# Fitting a minibinder to a hemerythrin domain

A valine sits among glutamines and charged side chains on the helical surface of a hemerythrin domain-containing protein from Pseudomonadota. This surface is the target of a 63-residue, three-helix minibinder. All structures and outcomes here come from a computer model and its scoring of the interface, not from experiment.

Target sequence: MSQISQYMTQDHRACDERFASAEEAVSTQDWESAAVQFEGFQQAMERHLGMEEETLFPEFEQATGNTMGPTQMMRMEHEQMRDLIRQLAAALHAQDVDTYLGVSETLLIMMQQHNVKEEQILYPMTDQALGGTDVLDRMQQR

Starting binder: MLEFLEEFEELARAFFGPPDPEEFFRVMDRILARILEAFRGDRARRREQIRALFRYVRERLAQ

Predicted starting complex, target first:
Amino acid sequence: MSQISQYMTQDHRACDERFASAEEAVSTQDWESAAVQFEGFQQAMERHLGMEEETLFPEFEQATGNTMGPTQMMRMEHEQMRDLIRQLAAALHAQDVDTYLGVSETLLIMMQQHNVKEEQILYPMTDQALGGTDVLDRMQQR
Amino acid sequence: MLEFLEEFEELARAFFGPPDPEEFFRVMDRILARILEAFRGDRARRREQIRALFRYVRERLAQ
Repeated sequence: MSQISQYMTQDHRACDERFASAEEAVSTQDWESAAVQFEGFQQAMERHLGMEEETLFPEFEQATGNTMGPTQMMRMEHEQMRDLIRQLAAALHAQDVDTYLGVSETLLIMMQQHNVKEEQILYPMTDQALGGTDVLDRMQQR
Repeated sequence: MLEFLEEFEELARAFFGPPDPEEFFRVMDRILARILEAFRGDRARRREQIRALFRYVRERLAQ
């Protein structure tokens, strides 16, 4: 696994852990912890998606000339995930355990499938197309 | 996980056979659908099985 794949895959795992921590806090109705953990998850996710949308995807599209392929699909899935995260925020604010856990399951599945596609297909392609560039350094500065 | 042994074996064959990303994701979707149906009344066990599926996938892909 090269530098871009390794960094971004590790960031997926960090987001997964924050997501799980927020879910656990909600499941035990620890609302102070849930608010803190969810904010951490939300911030980690926006940082992750921002690195991809603002730097990684545009650089890949420029280097390969491919703007109608995998990065367009990933951007579409990002918006679906953001919608689910907004629903989680609303459920958290309402202290609605059942809605939060239901939406959380949908997001879990979507995130894991999305992350597998990136880790197994897209990130290896970015390693090949963008290896040796400053793209990784620029993403890490966010 | 024993409840889906045949499906996990199918996923492993798809993963270690000739590369076919569409088949891989189709098998994964089928396993997810089976987990959701099998544990319909038990959200905690569904969550655990979903996480186990993706942990398995990642461990195999790291090899």

Each mutant is compared with the parent sequence, meaning the best design so far. Mutated residues always belong to the binder, and the partners they touch belong to the target.

## The contact face of helices 2 and 3

What follows from Phe24 to Lys, Phe25 to Glu and Arg46 to Tyr? Both phenylalanines rest on the target's Val116, Phe25 also meets Lys117, and Arg46 pairs with Glu105. The mutant comes out far behind in the prediction, with no reliable placement. Charges probably make poor cover for a valine, though the missing arginine may also matter.

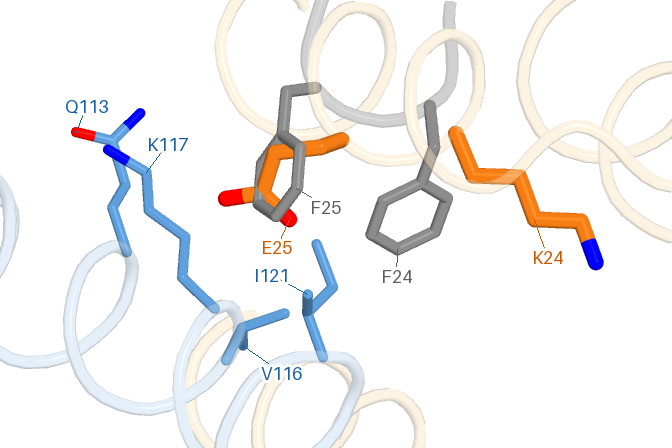
Phe24 to Lys and Phe25 to Glu overlaid on the parent's pose, with old side chains gray, new ones orange, and target Gln113, Val116, Lys117 and Ile121 blue. Throughout, dashed lines are the polar contacts of just the one model drawn; a bond that most other predictions lack is treated as absent in the text.

How do Asp29 to His, Phe54 to Tyr and Leu61 to Val fare? Asp29 hydrogen-bonds to Gln113, Phe54 lies across Gln112, Gln113 and Val116, and Leu61 touches Gln120. The combination is predicted to be harmless, and the parent stays. Tyr54 keeps the ring's packing and hydrogen-bonds to Gln113, perhaps compensating as His29 and Val61 lose their grip.

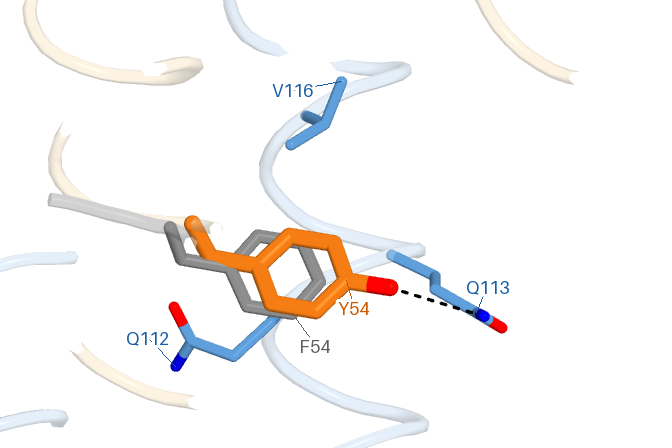
Phe54 to Tyr beside target Gln112, Gln113 and Val116.

What about Arg47 to His with Ile50 to Lys? Arg47 forms a salt bridge with Glu23, while Ile50 nestles against Leu108 and Ile109. Predicted binding is much weaker, and the model cannot settle on a pose. Burying lysine against two hydrocarbon side chains is a likely cost, although neither mutation is tested alone.

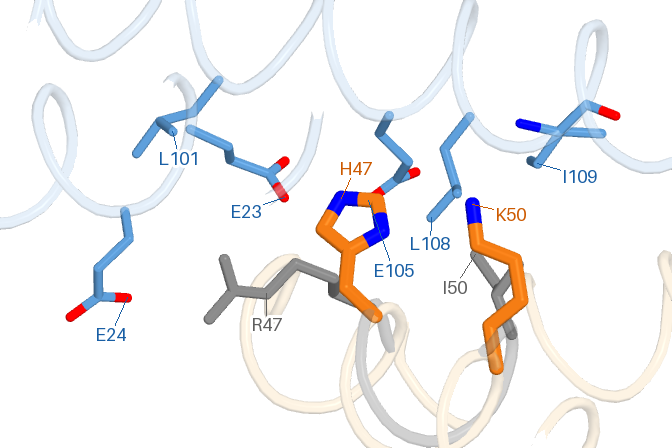
Ile50 to Lys and Arg47 to His overlaid on the parent's pose, near target Glu23, Glu24, Leu101, Glu105, Leu108 and Ile109.

Where do Leu32 to His, Arg46 to Lys and Leu61 to Val lead? Leu32 contacts Ile109 and Gln113, and the other two meet Glu105 and Gln120. This mutant is far inferior by the score, and its position is uncertain. Val61 has been tolerated once and Lys46 keeps its charge, so suspicion falls on the polar ring at 32.

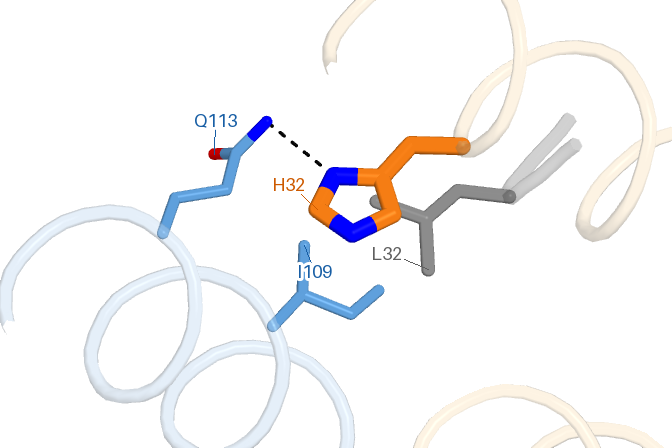
Leu32 to His beside target Ile109 and Gln113.

What is the effect of Leu36 to Met, Arg43 to Leu and Phe54 to Trp? Leu36 grazes Glu105 and Ile109, Arg43 leans on Leu101, and Phe54 covers Val116 and the neighboring glutamines. Together they are predicted to be very harmful, leaving no dependable pose. Tryptophan may be too bulky here, but any of the three could contribute.

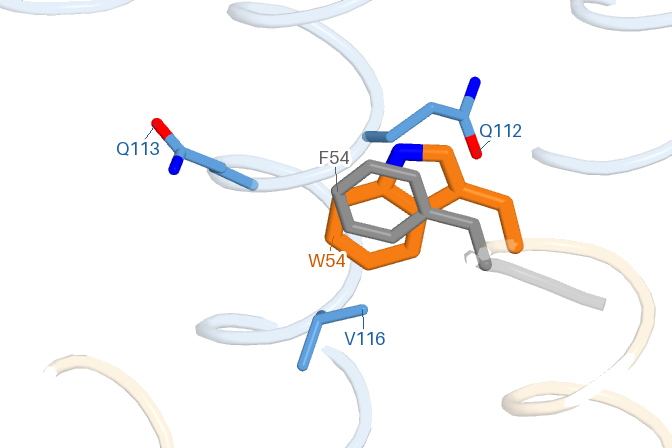
Phe54 to Trp beside target Gln112, Gln113 and Val116.

And Phe54 to Ile with Leu61 to Val? These replace the ring over Val116 and the leucine at Gln120. The mutant falls far behind in the prediction and docks unconvincingly. Since Val61 is tolerated alongside Tyr54, the likelier problem is that a short, branched isoleucine cannot span the surface a flat ring covers.

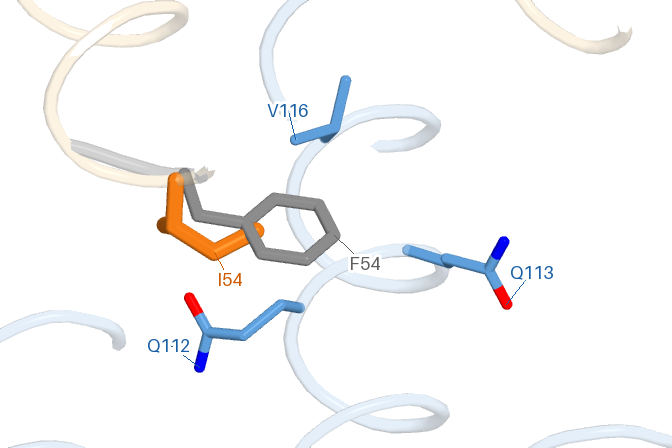
Phe54 to Ile overlaid on the parent's pose, with target Gln112, Gln113 and Val116.

What happens with Leu32 to Arg, Arg47 to Gln and Arg58 to Gln? Leu32 meets Ile109 and Arg47 pairs with Glu23. Arg58 bridges Asp16 and Glu119 and hydrogen-bonds to Gln112, close to the like charge of the target's Arg13. Predicted binding is far weaker, with no trustworthy arrangement. Glutamines cannot form those salt bridges, and a charge at 32 may add to the damage.

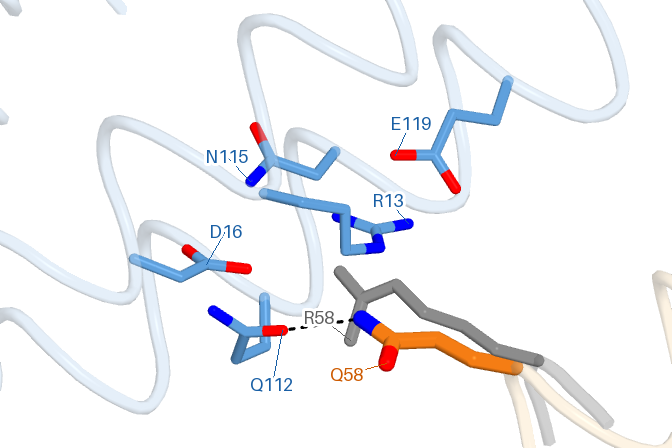
Arg58 to Gln among target Arg13, Asp16, Gln112, Asn115 and Glu119.

## The rim of the interface

What comes of Ala38 to Arg and Arg55 to Phe? Neither original residue keeps contact with the target. The mutant comes out ahead in the prediction and becomes the parent sequence. The new side chains make no steady contact either, but the binder's Arg58 moves away from Arg13 to pack on Asn115 and Val116, while its Glu59 pairs with Arg13. The benefit appears indirect, possibly from a better arrangement of charges.

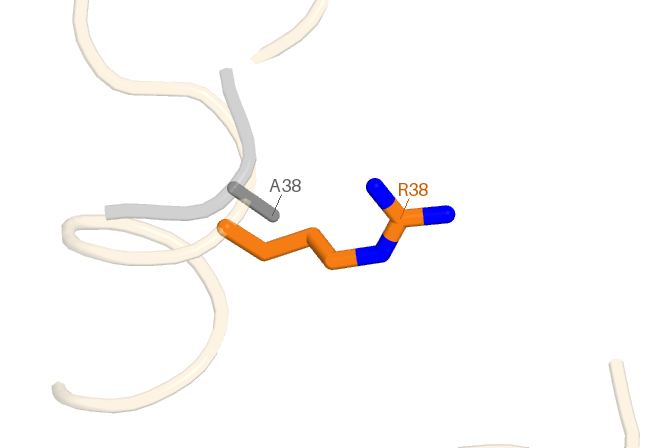
Ala38 to Arg, with no target residue near enough to draw.

How does Phe15 to Arg compare? In helix 1, Phe15 packs against Gln120. The mutation is predicted to be helpful and is carried forward. Arg15 only brushes Gln120, but the backbone of the binder's Val57 now hydrogen-bonds to that glutamine. Removing the ring may let this polar edge seat more closely.

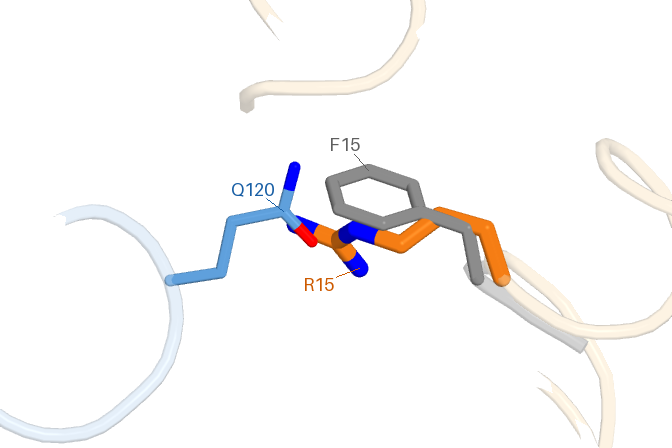
Phe15 to Arg beside target Gln120.

What does Arg15 to Leu do to the same position, where arginine lightly touches Gln120? The mutant is inferior by the score, so arginine remains. Leu15 has no lasting contact, and Val57's backbone bond disappears. With both phenylalanine and leucine trailing, this edge seems to prefer a long polar side chain.

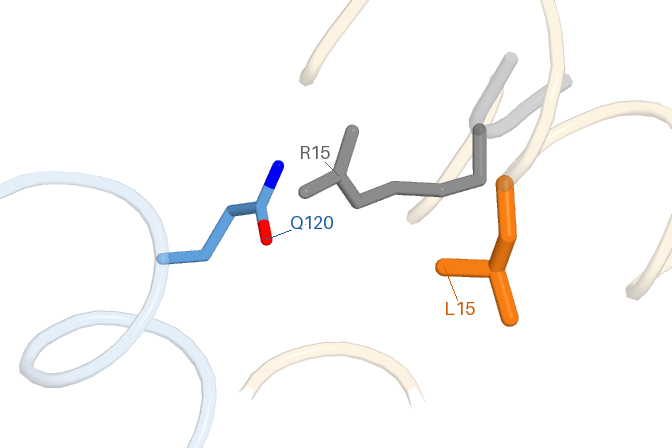
Arg15 to Leu beside target Gln120.

What does Asp29 to Arg change? Asp29 accepts a hydrogen bond from Gln113. Predicted binding is about the same, and the parent is kept. Arg29 scarcely reaches Gln113, so that bond apparently contributes little, consistent with the earlier His29 mutant.

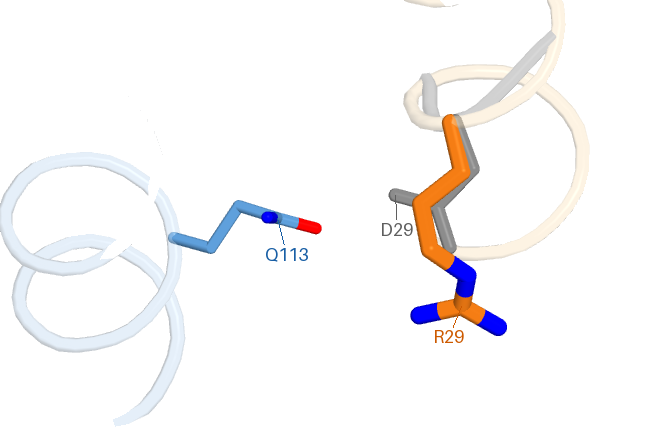
Asp29 to Arg beside target Gln113.

## The arginines and the helices behind them

How do Arg43 to Leu and Arg58 to Leu perform? Arg43 now pairs with Asp98 and rests on Leu101. Arg58 links Asp16, Glu119 and Gln112 while lying against Asn115 and Val116. The pair is predicted to be severely harmful, and no credible pose emerges. Leucine cannot satisfy acidic partners at either end of helix 3, though the two losses cannot be separated.

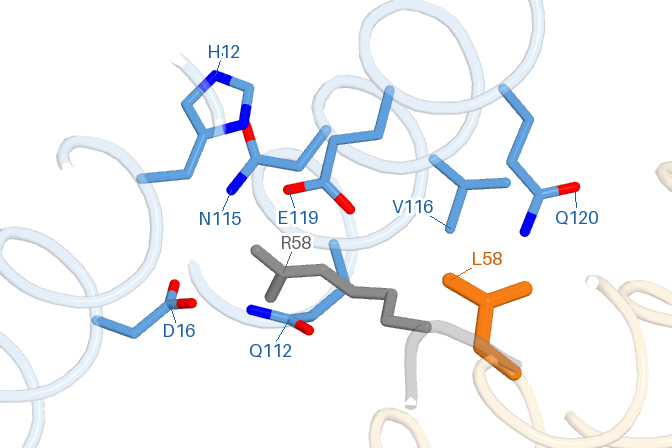
Arg58 to Leu overlaid on the parent's pose, among target His12, Asp16, Gln112, Asn115, Val116, Glu119 and Gln120.

What results from Glu6 to Pro? Glu6 sits in helix 1 without a steady target partner. The mutant comes out behind in the prediction. Pro6 has no partner either, yet the binder's Met28 and Phe54 slip off Val116, and Val57 loses its bond to Gln120. Proline disrupts helical hydrogen bonding, which plausibly disturbs the whole bundle.

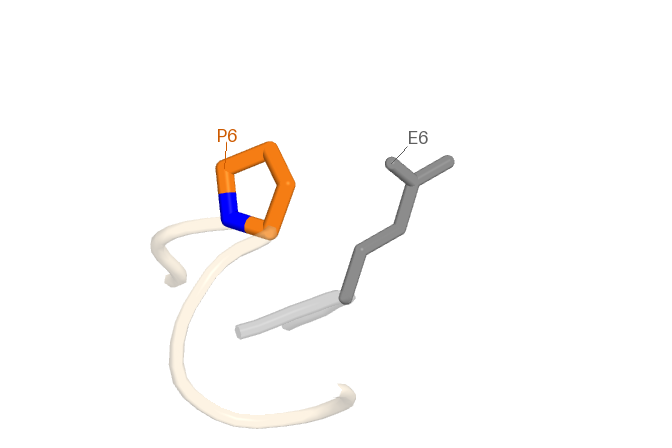
Glu6 to Pro, with the old binder overlaid on the new pose and no target residue in range.

How is Leu32 to Phe received? Leu32 packs against Ile109. Predicted binding is much weaker, and the binder's placement becomes doubtful. This single mutation stays hydrophobic, so shape seems to matter: a ring may crowd either the interface or the binder's own core.

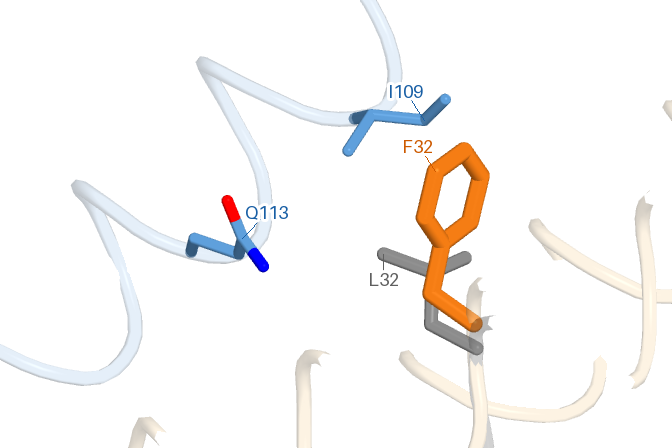
Leu32 to Phe beside target Ile109 and Gln113.

## From Glu23 to Val116

What do Pro19 to Ala, Arg47 to Leu and Gln49 to Ala bring? Only Arg47 holds a target residue, through its salt bridge with Glu23. The mutant is superior by the score and becomes the parent sequence. Leu47 packs on Glu105, while the alanines stay clear of the target. The binder's Arg43 takes over Glu23 and bonds to Leu101's backbone, and Arg15 hydrogen-bonds to Gln120. This rearrangement may explain the gain, but no single mutation can claim it.

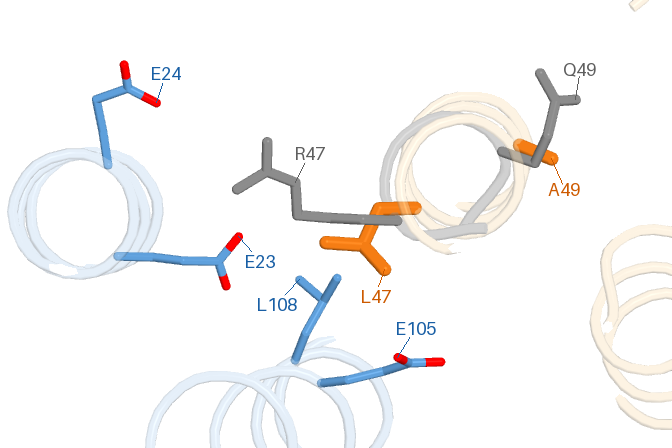
Arg47 to Leu and Gln49 to Ala near target Glu23, Glu24, Glu105 and Leu108.

What about Val27 to Ala with Met28 to Leu? Val27 has no regular target contact, whereas Met28 reaches Val116. The mutant lands far behind in the prediction. Neither replacement holds the target, Arg15 loses its hydrogen bond, and Arg43 trades Glu23 for Asp98. Leucine may lack methionine's reach, and alanine may loosen the binder's core.

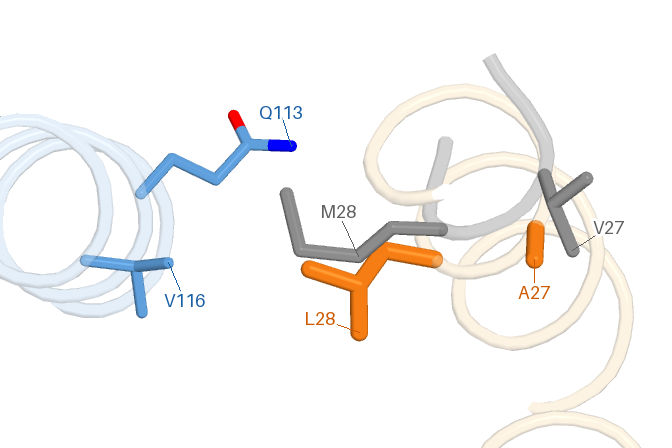
Met28 to Leu and Val27 to Ala near target Gln113 and Val116.

Where do Leu32 to Asp and Phe54 to Met leave the design? Leu32 now only skims Ile109 and Gln113, while Phe54 still spans Gln112, Gln113 and Val116. The mutant is greatly inferior by the score. Met54 keeps those partners and Asp32 meets Gln113, but the binder shifts and its Phe25 leaves Val116. A charge among hydrophobic residues and the loss of the flat ring could both be responsible.

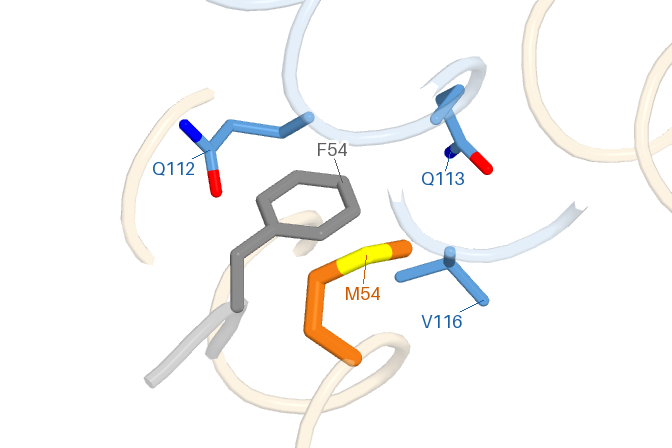
Phe54 to Met beside target Gln112, Gln113 and Val116.

## The whole interface

The best design carries Phe15 to Arg, Pro19 to Ala, Ala38 to Arg, Arg47 to Leu, Gln49 to Ala and Arg55 to Phe. It is far superior to the start by the score, with a confidently predicted interface.

Final binder: MLEFLEEFEELARARFGPADPEEFFRVMDRILARILERFRGDRARRLEAIRALFFYVRERLAQ

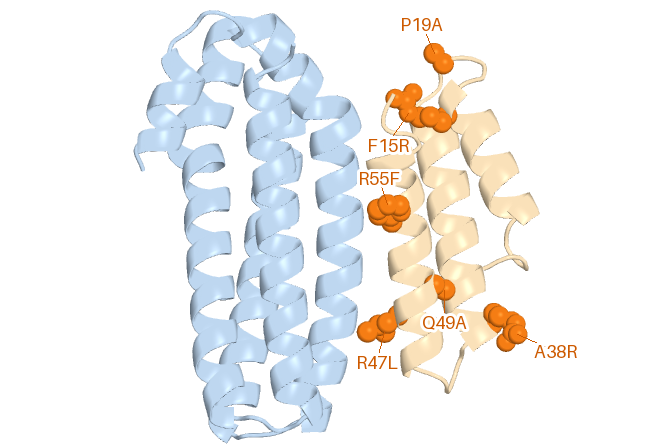
The final complex, with the target pale blue, the binder pale orange and side chains differing from the start as orange spheres.

The predictions favor hydrophobic cover for the target's Val116, supplied by the binder's Phe25, Met28, Val57 and Phe54, with tyrosine apparently acceptable at 54. Ile50 supplies an aliphatic partner for the target's Leu108 and Ile109. Leucine remains the choice at 32, even with little direct contact.

Around that center, the model favors complementary charges: binder Arg58 for Asp16 and Glu119, Arg43 for Glu23 and Glu105, Arg46 for Glu105, and Glu59 for Arg13. Arginine at 15 suits the target's Gln120, position 47 can take leucine, and position 29 is forgiving.

The changes to avoid, judging largely from combined mutations, are charges in the hydrophobic center, tryptophan or nonaromatic residues at 54, and joint loss of Arg43 and Arg58. Single mutations also argue against phenylalanine at 32, leucine at 15 and proline at 6.